# Swapping residues in a nanobody against a Taibaiella DUF4920 protein

The target was a DUF4920 domain-containing protein from Taibaiella.

Target sequence: MMKKIILCSLLSASFGVVPAMAQTATAVSQAKVYGTVAPPVKPYSTHRLATIMQGQQSATLQLVGMAKEVCQKEGCWMTVGMDKRDGYDVLVKVKDHAFVLPKDITGRQVVVSGVVTQKTLSVAEQKHYLEDAGASREAIAKITEPKQVYEMEAVGVAVN

Starting nanobody, numbered sequentially along the chain: QVQLVESGGGLVQPGGSLRLSCAASGFSLSFPTMGWFRQDPGKEREFVAALLIIYRLTAYADSVKGRFTISRDNAKNTLYLQMNNPKPEDTAVYYCARRGEFRFSPRPEKYDYWGQGTQVTVSS

This is the structural model for those sequences.
């Protein structure tokens, strides 16, 4: 009969300075993850997108912001923006319906992994939106310039 | 629980101004579509203005264009209707409402939550 060898793991109780990775691990251990979260490339706040997206139609990145609103039917989209600054909301859709967002995350910080696309709303598209509202011909005719907006397809979301 | 609470209504003189507020709770005003409607007694609710947040588009009924402005304050979770140069025909109960679609609609039945309304009276 072979004797069982108990391997005692040596616990190193070093009180040395904890590296910055330990702070990152602590923050991640409190986050709940949905879908696939890619290894971090420095996440960008939504207000940075105009600069980051100069000269390109799409980028793979991580976006950090506040979850503003989440789809209450299926949890398939959310809006992500700045806490106190208006005008930087990004529509985030779950890629291929691969996962469901929790419906109770409004006001919480999120990190979204995926592809941001710079969408140009053409003059014709903008006019169509206003036609749906029943806007006057005069109001519709004043739309003369395309508009840039940002949308994101998420492969993963971390909720703090 | 979702709530919309309008305030700021009252009596205003023609050519004056008034700002209506709609305080939202239970959801963020980064909601797909937010709108203002108004209603005369015995009539259907009439579209006034809407905001399509993600595309930063605003739409106005022809009767109020150039005089009214829809806006929001995200930090206060409050939607506004600035009413400049009101006319007697602007007298109505004003309602704010939300729509869970990323498209405008002038049809009241397309909106899933409504406030209680605030009375605006424009003296003749």
């Amino acid at each position: 009969m072979m004797k069982k060898i108990i391997l005692c793991s040596l616990l190193s109780a070093s009180f040395g300075v904890v590296p910055a990775m330990a702070q990152t691990a602590t923050a991640v251990s409190q986050a709940k993850v949905y879908g696939t979260v890619a290894p971090p490339v420095k996440p960008y706040s939504t207000h940075r997108l105009a600069t980051i997206m100069q000269g390109q139609q799409s980028a793979t990145l991580q976006l950090v912001g506040m979850a503003k609103e989440v789809c209450q039917k299926e949890g398939c989209w959310m809006t992500v923006g700045m806490d106190k600054r208006d005008g930087y909301d990004v529509l985030v859709k779950v890629k291929d319906h691969a996962f469901v967002l929790p419906k109770d995350i409004t006001g919480r910080q999120v990190v979204v992994s995926g592809v941001v696309t710079q969408k140009t709303l053409s003059v014709a598209e903008q006019k169509h939106y206003l036609e749906d509202a029943g806007a006057s011909r005069e109001a519709i005719a004043k739309i003369t310039e395309p508009k840039q907006v940002y949308e994101m397809e998420a492969v993963g979301v971390a909720v703090n | 629980q979702v709530q919309l609470v309008e305030s700021g209504g009252g009596l205003v003189q023609p050519g004056g101004s008034l700002r209506l507020s709609c305080a939202a709770s239970g959801f963020s005003l980064s909601f797909p579509t937010m709108g203002w409607f108004r209603q005369d007694p015995g009539k259907e609710r009439e579209f006034v203005a809407a905001l399509l947040i993600i595309y930063r588009l605003t739409a106005y009924a022809d009767s109020v264009k150039g005089r009214f402005t829809i806006s929001r304050d995200n930090a206060k979770n409050t939607l506004y209707l600035q009413m400049n140069n009101p006319k007697p025909e602007d007298t109505a109960v004003y309602y704010c409402a939300r729509r869970g679609e990323f498209r405008f609609s002038p049809r009241p039945e397309k909106y899933d939550y409504w406030g209680q309304g605030t009375q605006v009276t424009v003296s003749s």

Nothing was measured at the bench: every structure and every change in binding was a model's prediction.

## Round 1: tyrosine in place of Leu57, glutamate in place of Phe102

Once these swaps were introduced, the predicted interaction weakened sharply. In the starting binder, Leu57 in CDR2 rested against the target's helical Gln126 and Tyr129, while Phe102 in CDR3 lay on the target's Trp77 and Leu91. The variant could not be placed reliably. Crowding at the helix or a charge on a hydrophobic patch could each have been responsible. The starting design remained the current lead.

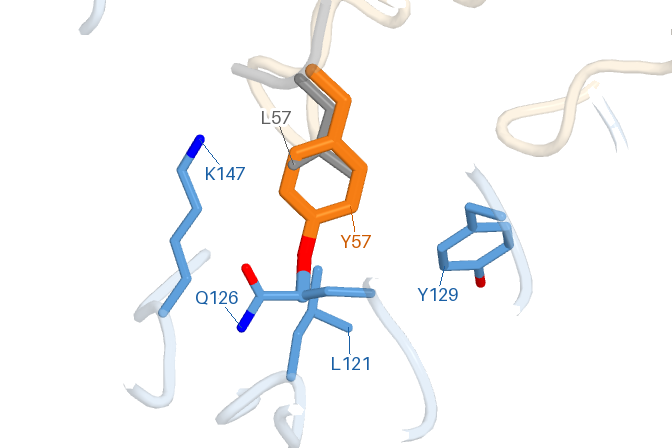
Tyrosine (orange) in place of Leu57 (gray), with target Leu121, Gln126, Tyr129 and Lys147 in blue. Dashes in these pictures mark polar contacts in a single prediction; the text goes by what most predictions agree on, which may be fewer bonds.

## Round 2: threonine in place of Ser28, methionine in place of Phe104

With both swaps present, the binder's modelled hold tightened. In CDR1, Thr28 kept serine's hydrogen bonds to target Lys68 and Glu69 and added a side-chain bond to Glu69. In CDR3, Met104 still met target Tyr129 and Ala133 but gave up phenylalanine's contact with Leu130. Neither swap could be credited alone, and both were carried forward.

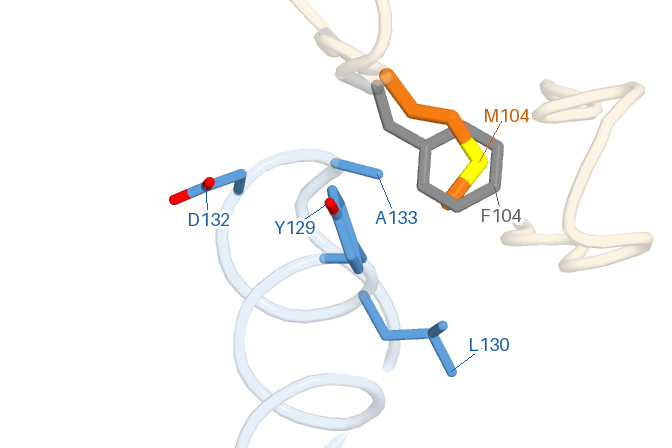
Methionine in place of Phe104, beside target Tyr129, Leu130, Asp132 and Ala133.

## Round 3: leucine in place of Ile54

The Leu54 complex was predicted to be less tight than the current lead's. Ile54 in CDR2 lay across target Thr79, Asp89, Val90 and Leu91, whereas leucine reached only Asp89 and Leu91. Isoleucine branches closer to the backbone, a shape that apparently suited this surface. Ile54 stayed.

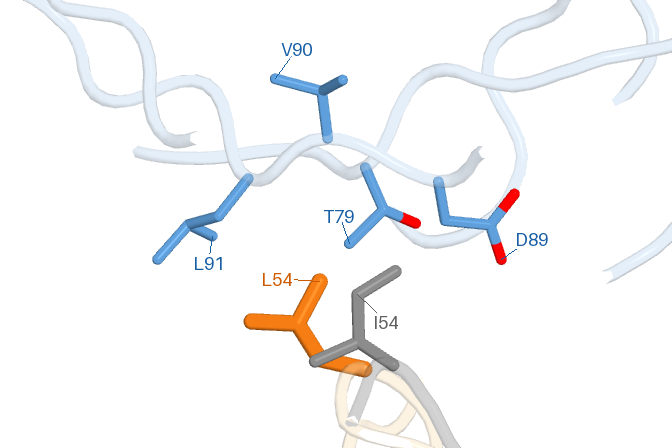
Leucine in place of Ile54, with target Thr79, Asp89, Val90 and Leu91.

## Round 4: glycine in place of Phe31

Glycine left the binder gripping more tightly, by the model's estimate. The ring of Phe31 in CDR1 had leaned on target Glu69. Gly31 offered that residue a backbone hydrogen bond instead, and binder Ser30 also bonded to it, while Thr28 lost its own bonds there. Removing the ring plausibly let the loop present polar groups that suited a carboxylate better. Gly31 joined the current lead.

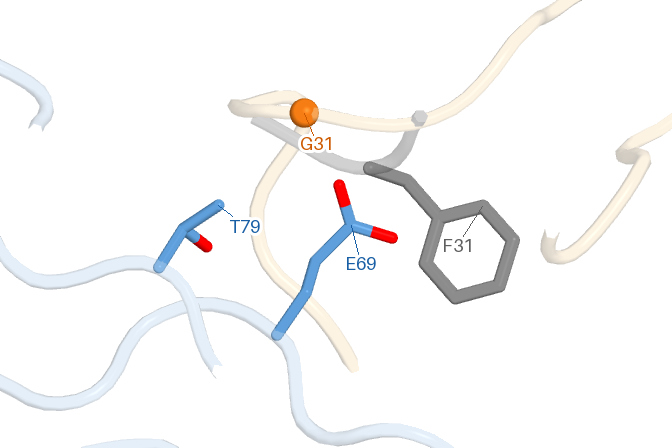
Glycine in place of Phe31 near target Glu69 and Thr79, with the old binder overlaid on the new pose.

## Round 5: arginine in place of Thr28

The Arg28 variant was expected to bind better. Like threonine, arginine touched target Lys68 and paired with its backbone. It also reached target Met66 and Asp83, forming a salt bridge with the aspartate and a hydrogen bond to its backbone. These gains seemed to outweigh the nearby positive charge of Lys68, and Arg28 was kept.

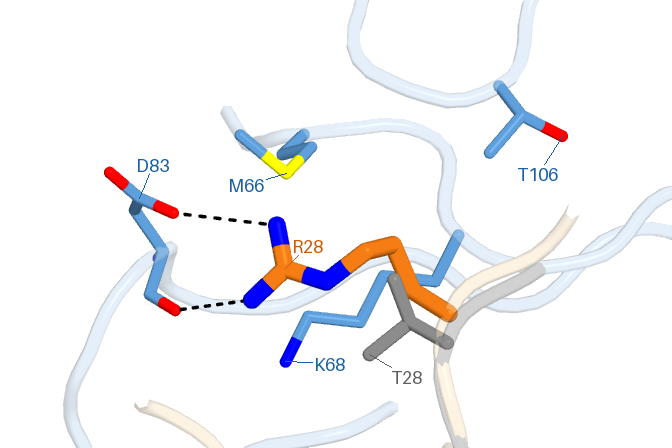
Arginine in place of Thr28, among target Met66, Lys68, Asp83 and Thr106.

## Round 6: tryptophan in place of Leu57, serine in place of Arg98

The computed verdict on this pair was strongly detrimental. Binder Leu57 had nestled against target Gln126, Tyr129 and Leu130, and Arg98 in CDR3 had formed a salt bridge with target Glu69. No trustworthy complex emerged, and this round alone could not separate added bulk from lost charge. Both swaps were dropped.

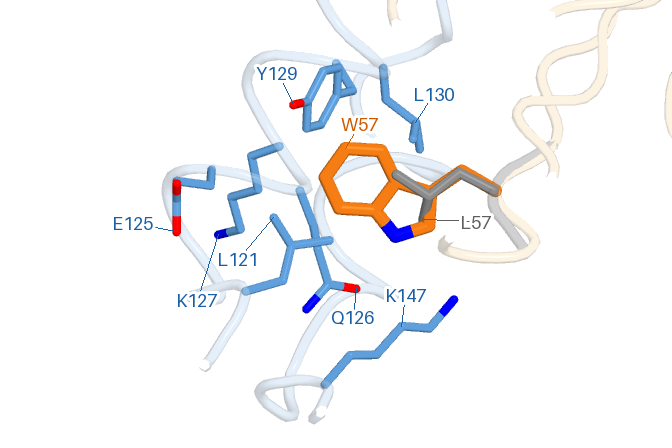
Tryptophan in place of Leu57, overlaid on the earlier pose near target Gln126, Lys127, Tyr129 and Leu130.

## Round 7: tryptophan in place of Leu57

Once tryptophan was introduced by itself, predicted binding weakened greatly, again without a dependable structure. This swap was therefore damaging even with binder Arg98 intact. Leucine's site on the target helix may have been too cramped for a large ring, which would also fit the tyrosine of round 1. Leu57 stayed.

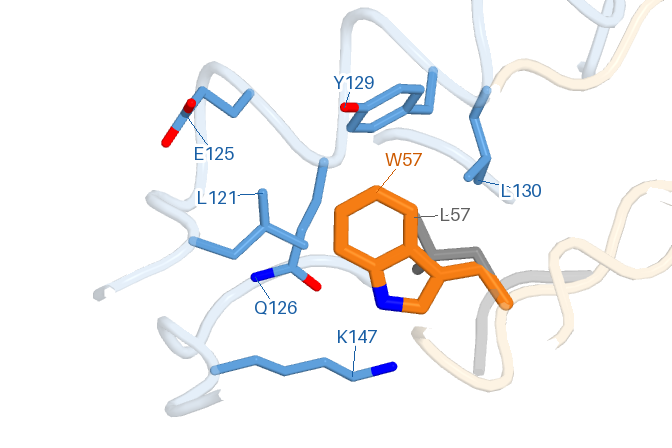
Tryptophan in place of Leu57, overlaid on the earlier pose beside target Leu121, Gln126, Tyr129 and Leu130.

## Round 8: lysine in place of Leu29

With lysine present, the modelled hold loosened markedly. Leu29 in CDR1 only grazed target Lys68, Glu69 and Asp89, and lysine found no lasting partner. Its neighbours suffered, however: binder Phe27 left target Glu69, and Arg28 lost target Met66 and its backbone pairing with Lys68. Leucine may have supported the loop's shape, and it was retained.

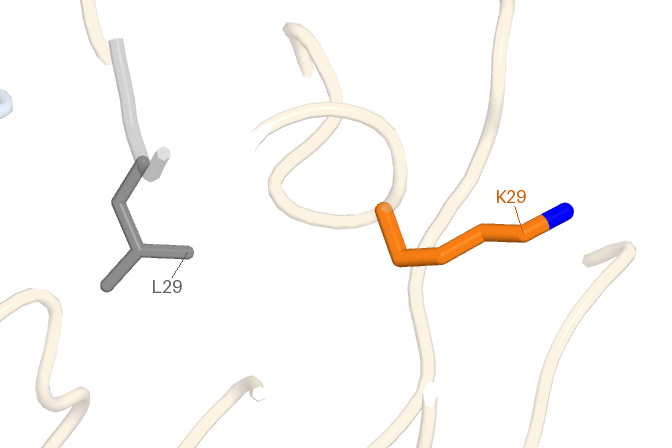
Lysine in place of Leu29, with the old binder overlaid on the new pose and no target residue near enough to draw.

## Round 9: valine in place of Tyr55

The Val55 complex was computed to be far weaker than the current lead's. Tyr55 in CDR2 lay against target Leu121, Tyr129 and Val149 and hydrogen-bonded to Lys119 and Glu151. Valine kept only the Leu121 contact and a backbone bond to target Lys147. Short and lacking a hydroxyl, it presumably could not fill either of tyrosine's roles, and it was discarded.

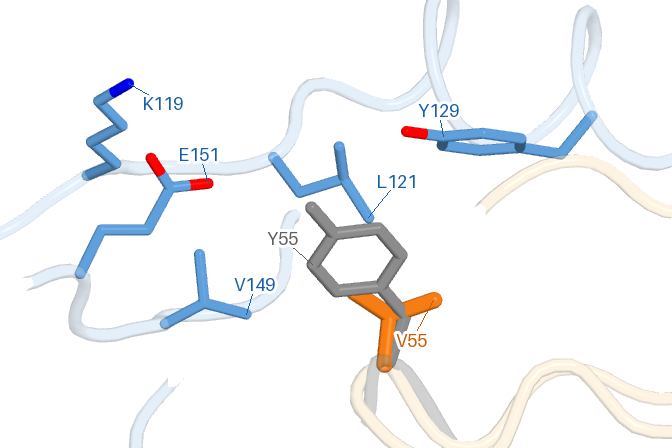
Valine in place of Tyr55, with target Lys119, Leu121, Tyr129, Val149 and Glu151.

## Round 10: leucine in place of Ser30

Leucine left the binder holding less tightly in the prediction. Ser30 in CDR1 sat among target Lys68, Thr79 and Asp89 and hydrogen-bonded to Glu69 and Thr79. Leucine merely brushed Glu69, and binder Phe27 and Arg28 lost contacts too. A larger, nonpolar side chain seemed ill suited to this polar niche, so Ser30 stayed.

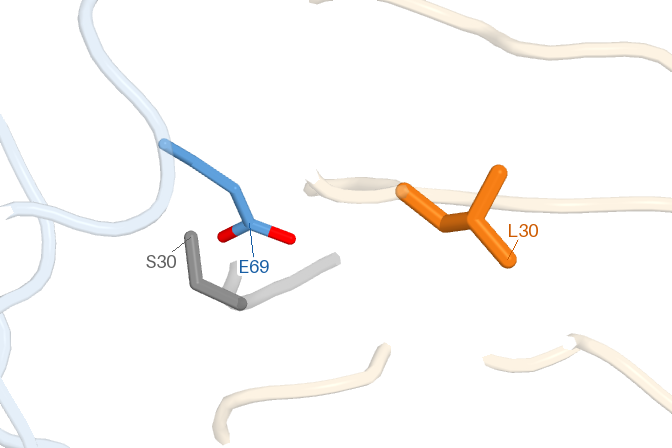
Leucine in place of Ser30 near target Glu69, with the old binder overlaid on the new pose.

## Round 11: lysine in place of Gly31

The Lys31 variant was predicted to bind much worse. Binder Gly31 had bonded through its backbone to target Glu69, but lysine gave no reliable arrangement, despite its complementary charge. Since glycine had also beaten phenylalanine, the loop probably benefited from its small size or backbone freedom. Gly31 remained.

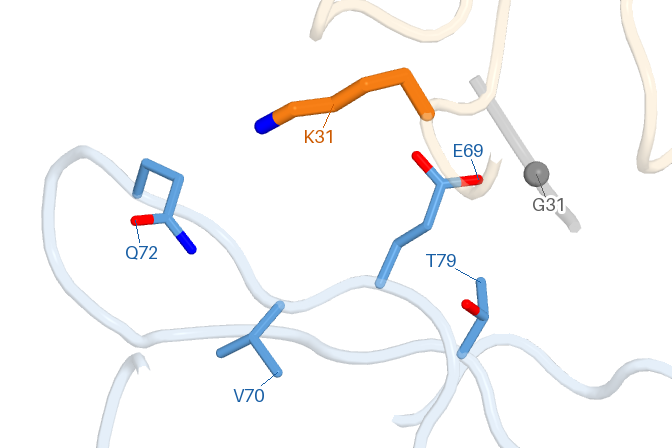
Lysine in place of Gly31, overlaid on the earlier pose near target Glu69, Val70, Gln72 and Thr79.

## Round 12: glutamate in place of Arg28, tyrosine in place of Arg103

The model judged this pair highly detrimental. Binder Glu28 touched target Lys68 and Thr106 but lacked arginine's links to Met66 and Asp83. In CDR3, Tyr103 stayed against target Tyr129 without the former salt bridge to Asp132. Reversing the charge near Asp83 was a plausible cause, though neither swap was tried alone. Neither was kept.

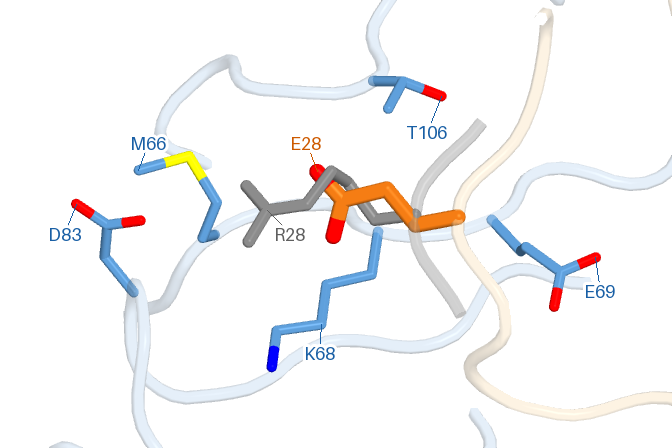
Glutamate in place of Arg28, with target Met66, Lys68, Asp83 and Thr106.

## Round 13: aspartate in place of Ser30

Once aspartate was introduced, the computed interaction weakened severely, and the binder's position became uncertain. Serine's hydroxyl had sat near target Glu69 and Asp89, where a larger, negatively charged group would likely have been both crowded and repelled. The current lead was unchanged.

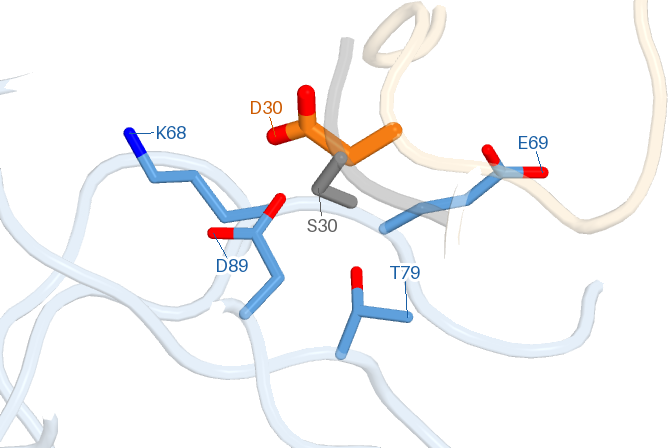
Aspartate in place of Ser30, among target Lys68, Glu69, Thr79 and Asp89.

## Round 14: arginine in place of Ser30

With arginine here, the predicted hold loosened greatly. Arg30 gained salt bridges to target Asp86 and Asp89, but it gave up serine's side-chain hydrogen bonds and sat close to the target's positive Lys68. Binder Arg28 also lost its Met66 contact and backbone pairing with Lys68. The new bridges apparently could not repay that disturbance, and Ser30 stayed.

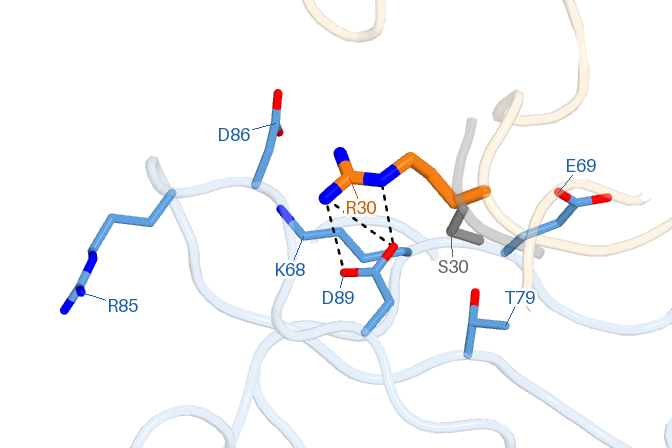
Arginine in place of Ser30, with target Lys68, Glu69, Asp86 and Asp89.

## Round 15: lysine in place of Ser105

The Lys105 complex was modelled as tighter than the current lead's. Ser105 in CDR3 had hardly reached target Asp132 and Ala133, whereas lysine settled against Asp132. Opposite charges may have helped, but lysine formed no salt bridge, and binder Arg103 lost its own to that aspartate. The contacts thus explained the gain only partly. Lys105 was carried forward.

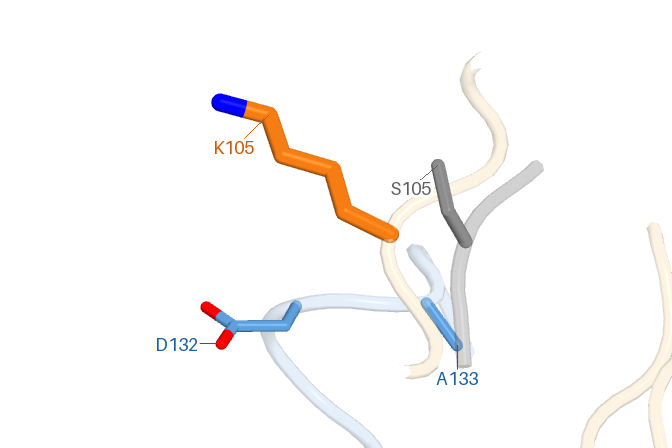
Lysine in place of Ser105, beside target Asp132 and Ala133.

## Round 16: histidine in place of Ser30

Histidine left the binder with a far weaker expected grip. It hydrogen-bonded to target Asp89 instead of serine's partners, Glu69 and Thr79, while binder Arg28 lost target Met66 and its bond to the Asp83 backbone. Every replacement tried here was larger than serine and fared worse, suggesting limited room. Ser30 remained.

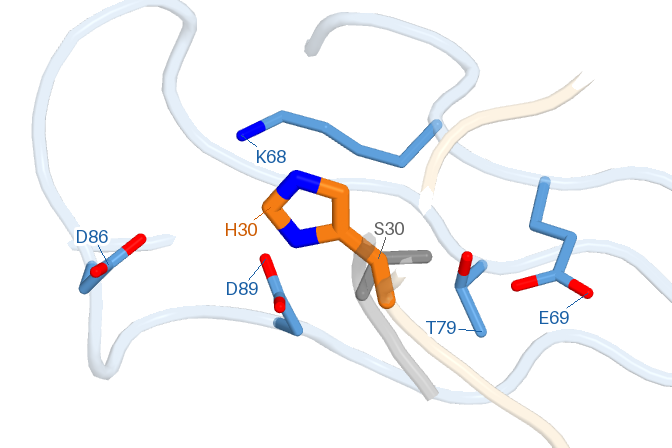
Histidine in place of Ser30, with target Lys68, Glu69, Thr79 and Asp89.

## Round 17: aspartate in place of Gly100

The Asp100 variant was predicted to bind about equally well. Gly100 in CDR3 had only skimmed target Trp77. Aspartate met target Cys71, Gln72 and Lys73, bonding to the backbones of Gln72 and Lys73. Meanwhile binder Asn74 lost hydrogen bonds to target Lys68, Lys84 and Arg85, so gains and losses may have cancelled. The swap was not adopted.

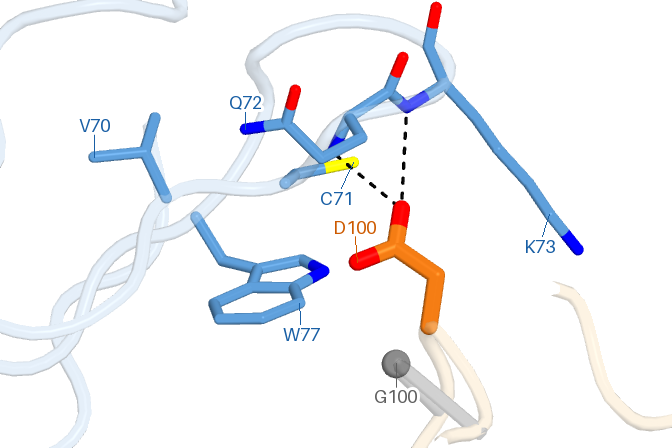
Aspartate in place of Gly100, near target Cys71, Gln72, Lys73 and Trp77.

## Round 18: threonine in place of Tyr55, lysine in place of Ala59

The predicted effect of these CDR2 swaps was heavily detrimental, and no credible complex was obtained. Tyr55 had engaged target Leu121, Tyr129, Val149 and Glu151, while Ala59 scarcely met target Ala133 and Ala135. Losing the ring was a likely cause, given round 9, but lysine's share was unknown. Both swaps were dropped.

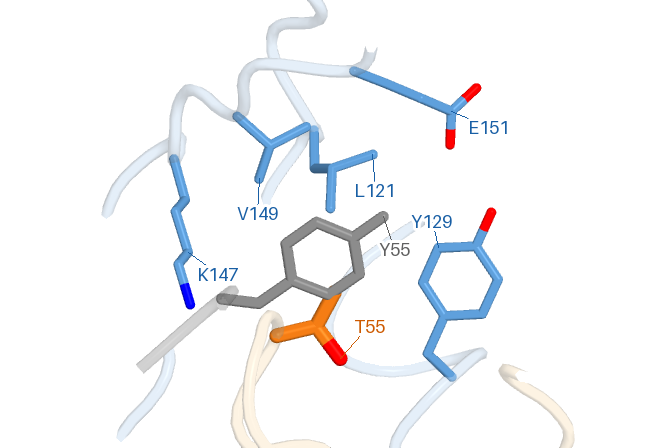
Threonine in place of Tyr55, with target Leu121, Tyr129, Val149 and Glu151.

## The resulting design

The best design carried arginine in place of Ser28, glycine in place of Phe31, methionine in place of Phe104 and lysine in place of Ser105. It was predicted to bind far better than the starting nanobody, with a confidently modelled interface.

Its sequence: QVQLVESGGGLVQPGGSLRLSCAASGFRLSGPTMGWFRQDPGKEREFVAALLIIYRLTAYADSVKGRFTISRDNAKNTLYLQMNNPKPEDTAVYYCARRGEFRMKPRPEKYDYWGQGTQVTVSS

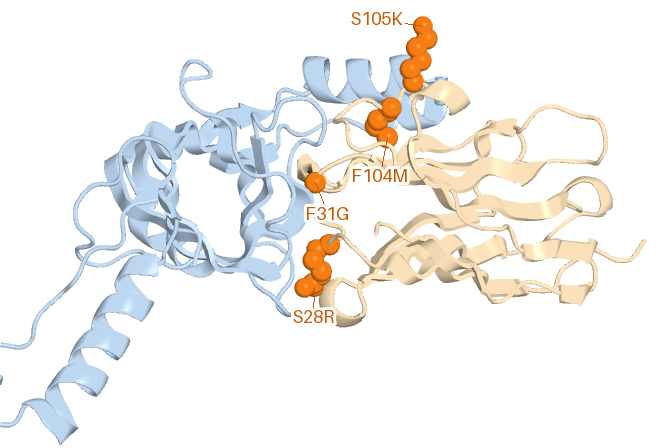
The whole complex, with the target pale blue, the binder pale orange and side chains that differ from the start as orange spheres.

## What the predictions favored

In CDR1, the predictions favored a long, positive side chain at binder position 28, reaching target Met66 and Asp83. Beside it they preferred Leu29, probably as loop support, then a small, polar Ser30 and Gly31 near target Glu69.

In CDR2, they favored close-fitting shapes: branched Ile54 by target Asp89, aromatic Tyr55 spanning target Leu121, Tyr129 and Val149 with a bond to Glu151, and medium-sized Leu57 on the target helix.

In CDR3, lysine was preferred at position 105, next to target Asp132. Binder Arg98 paired with target Glu69, Phe102 covered target Trp77 and Leu91, and Met104 met target Tyr129 and Ala133, although no round isolated their contributions.

The changes to avoid were larger residues at binder positions 30 and 31, lysine at 29, leucine at 54, a short side chain at 55 and a bulky ring at 57. Even new salt bridges did not improve predicted binding when they came at the expense of CDR1's contacts with target Met66, Lys68 and Glu69.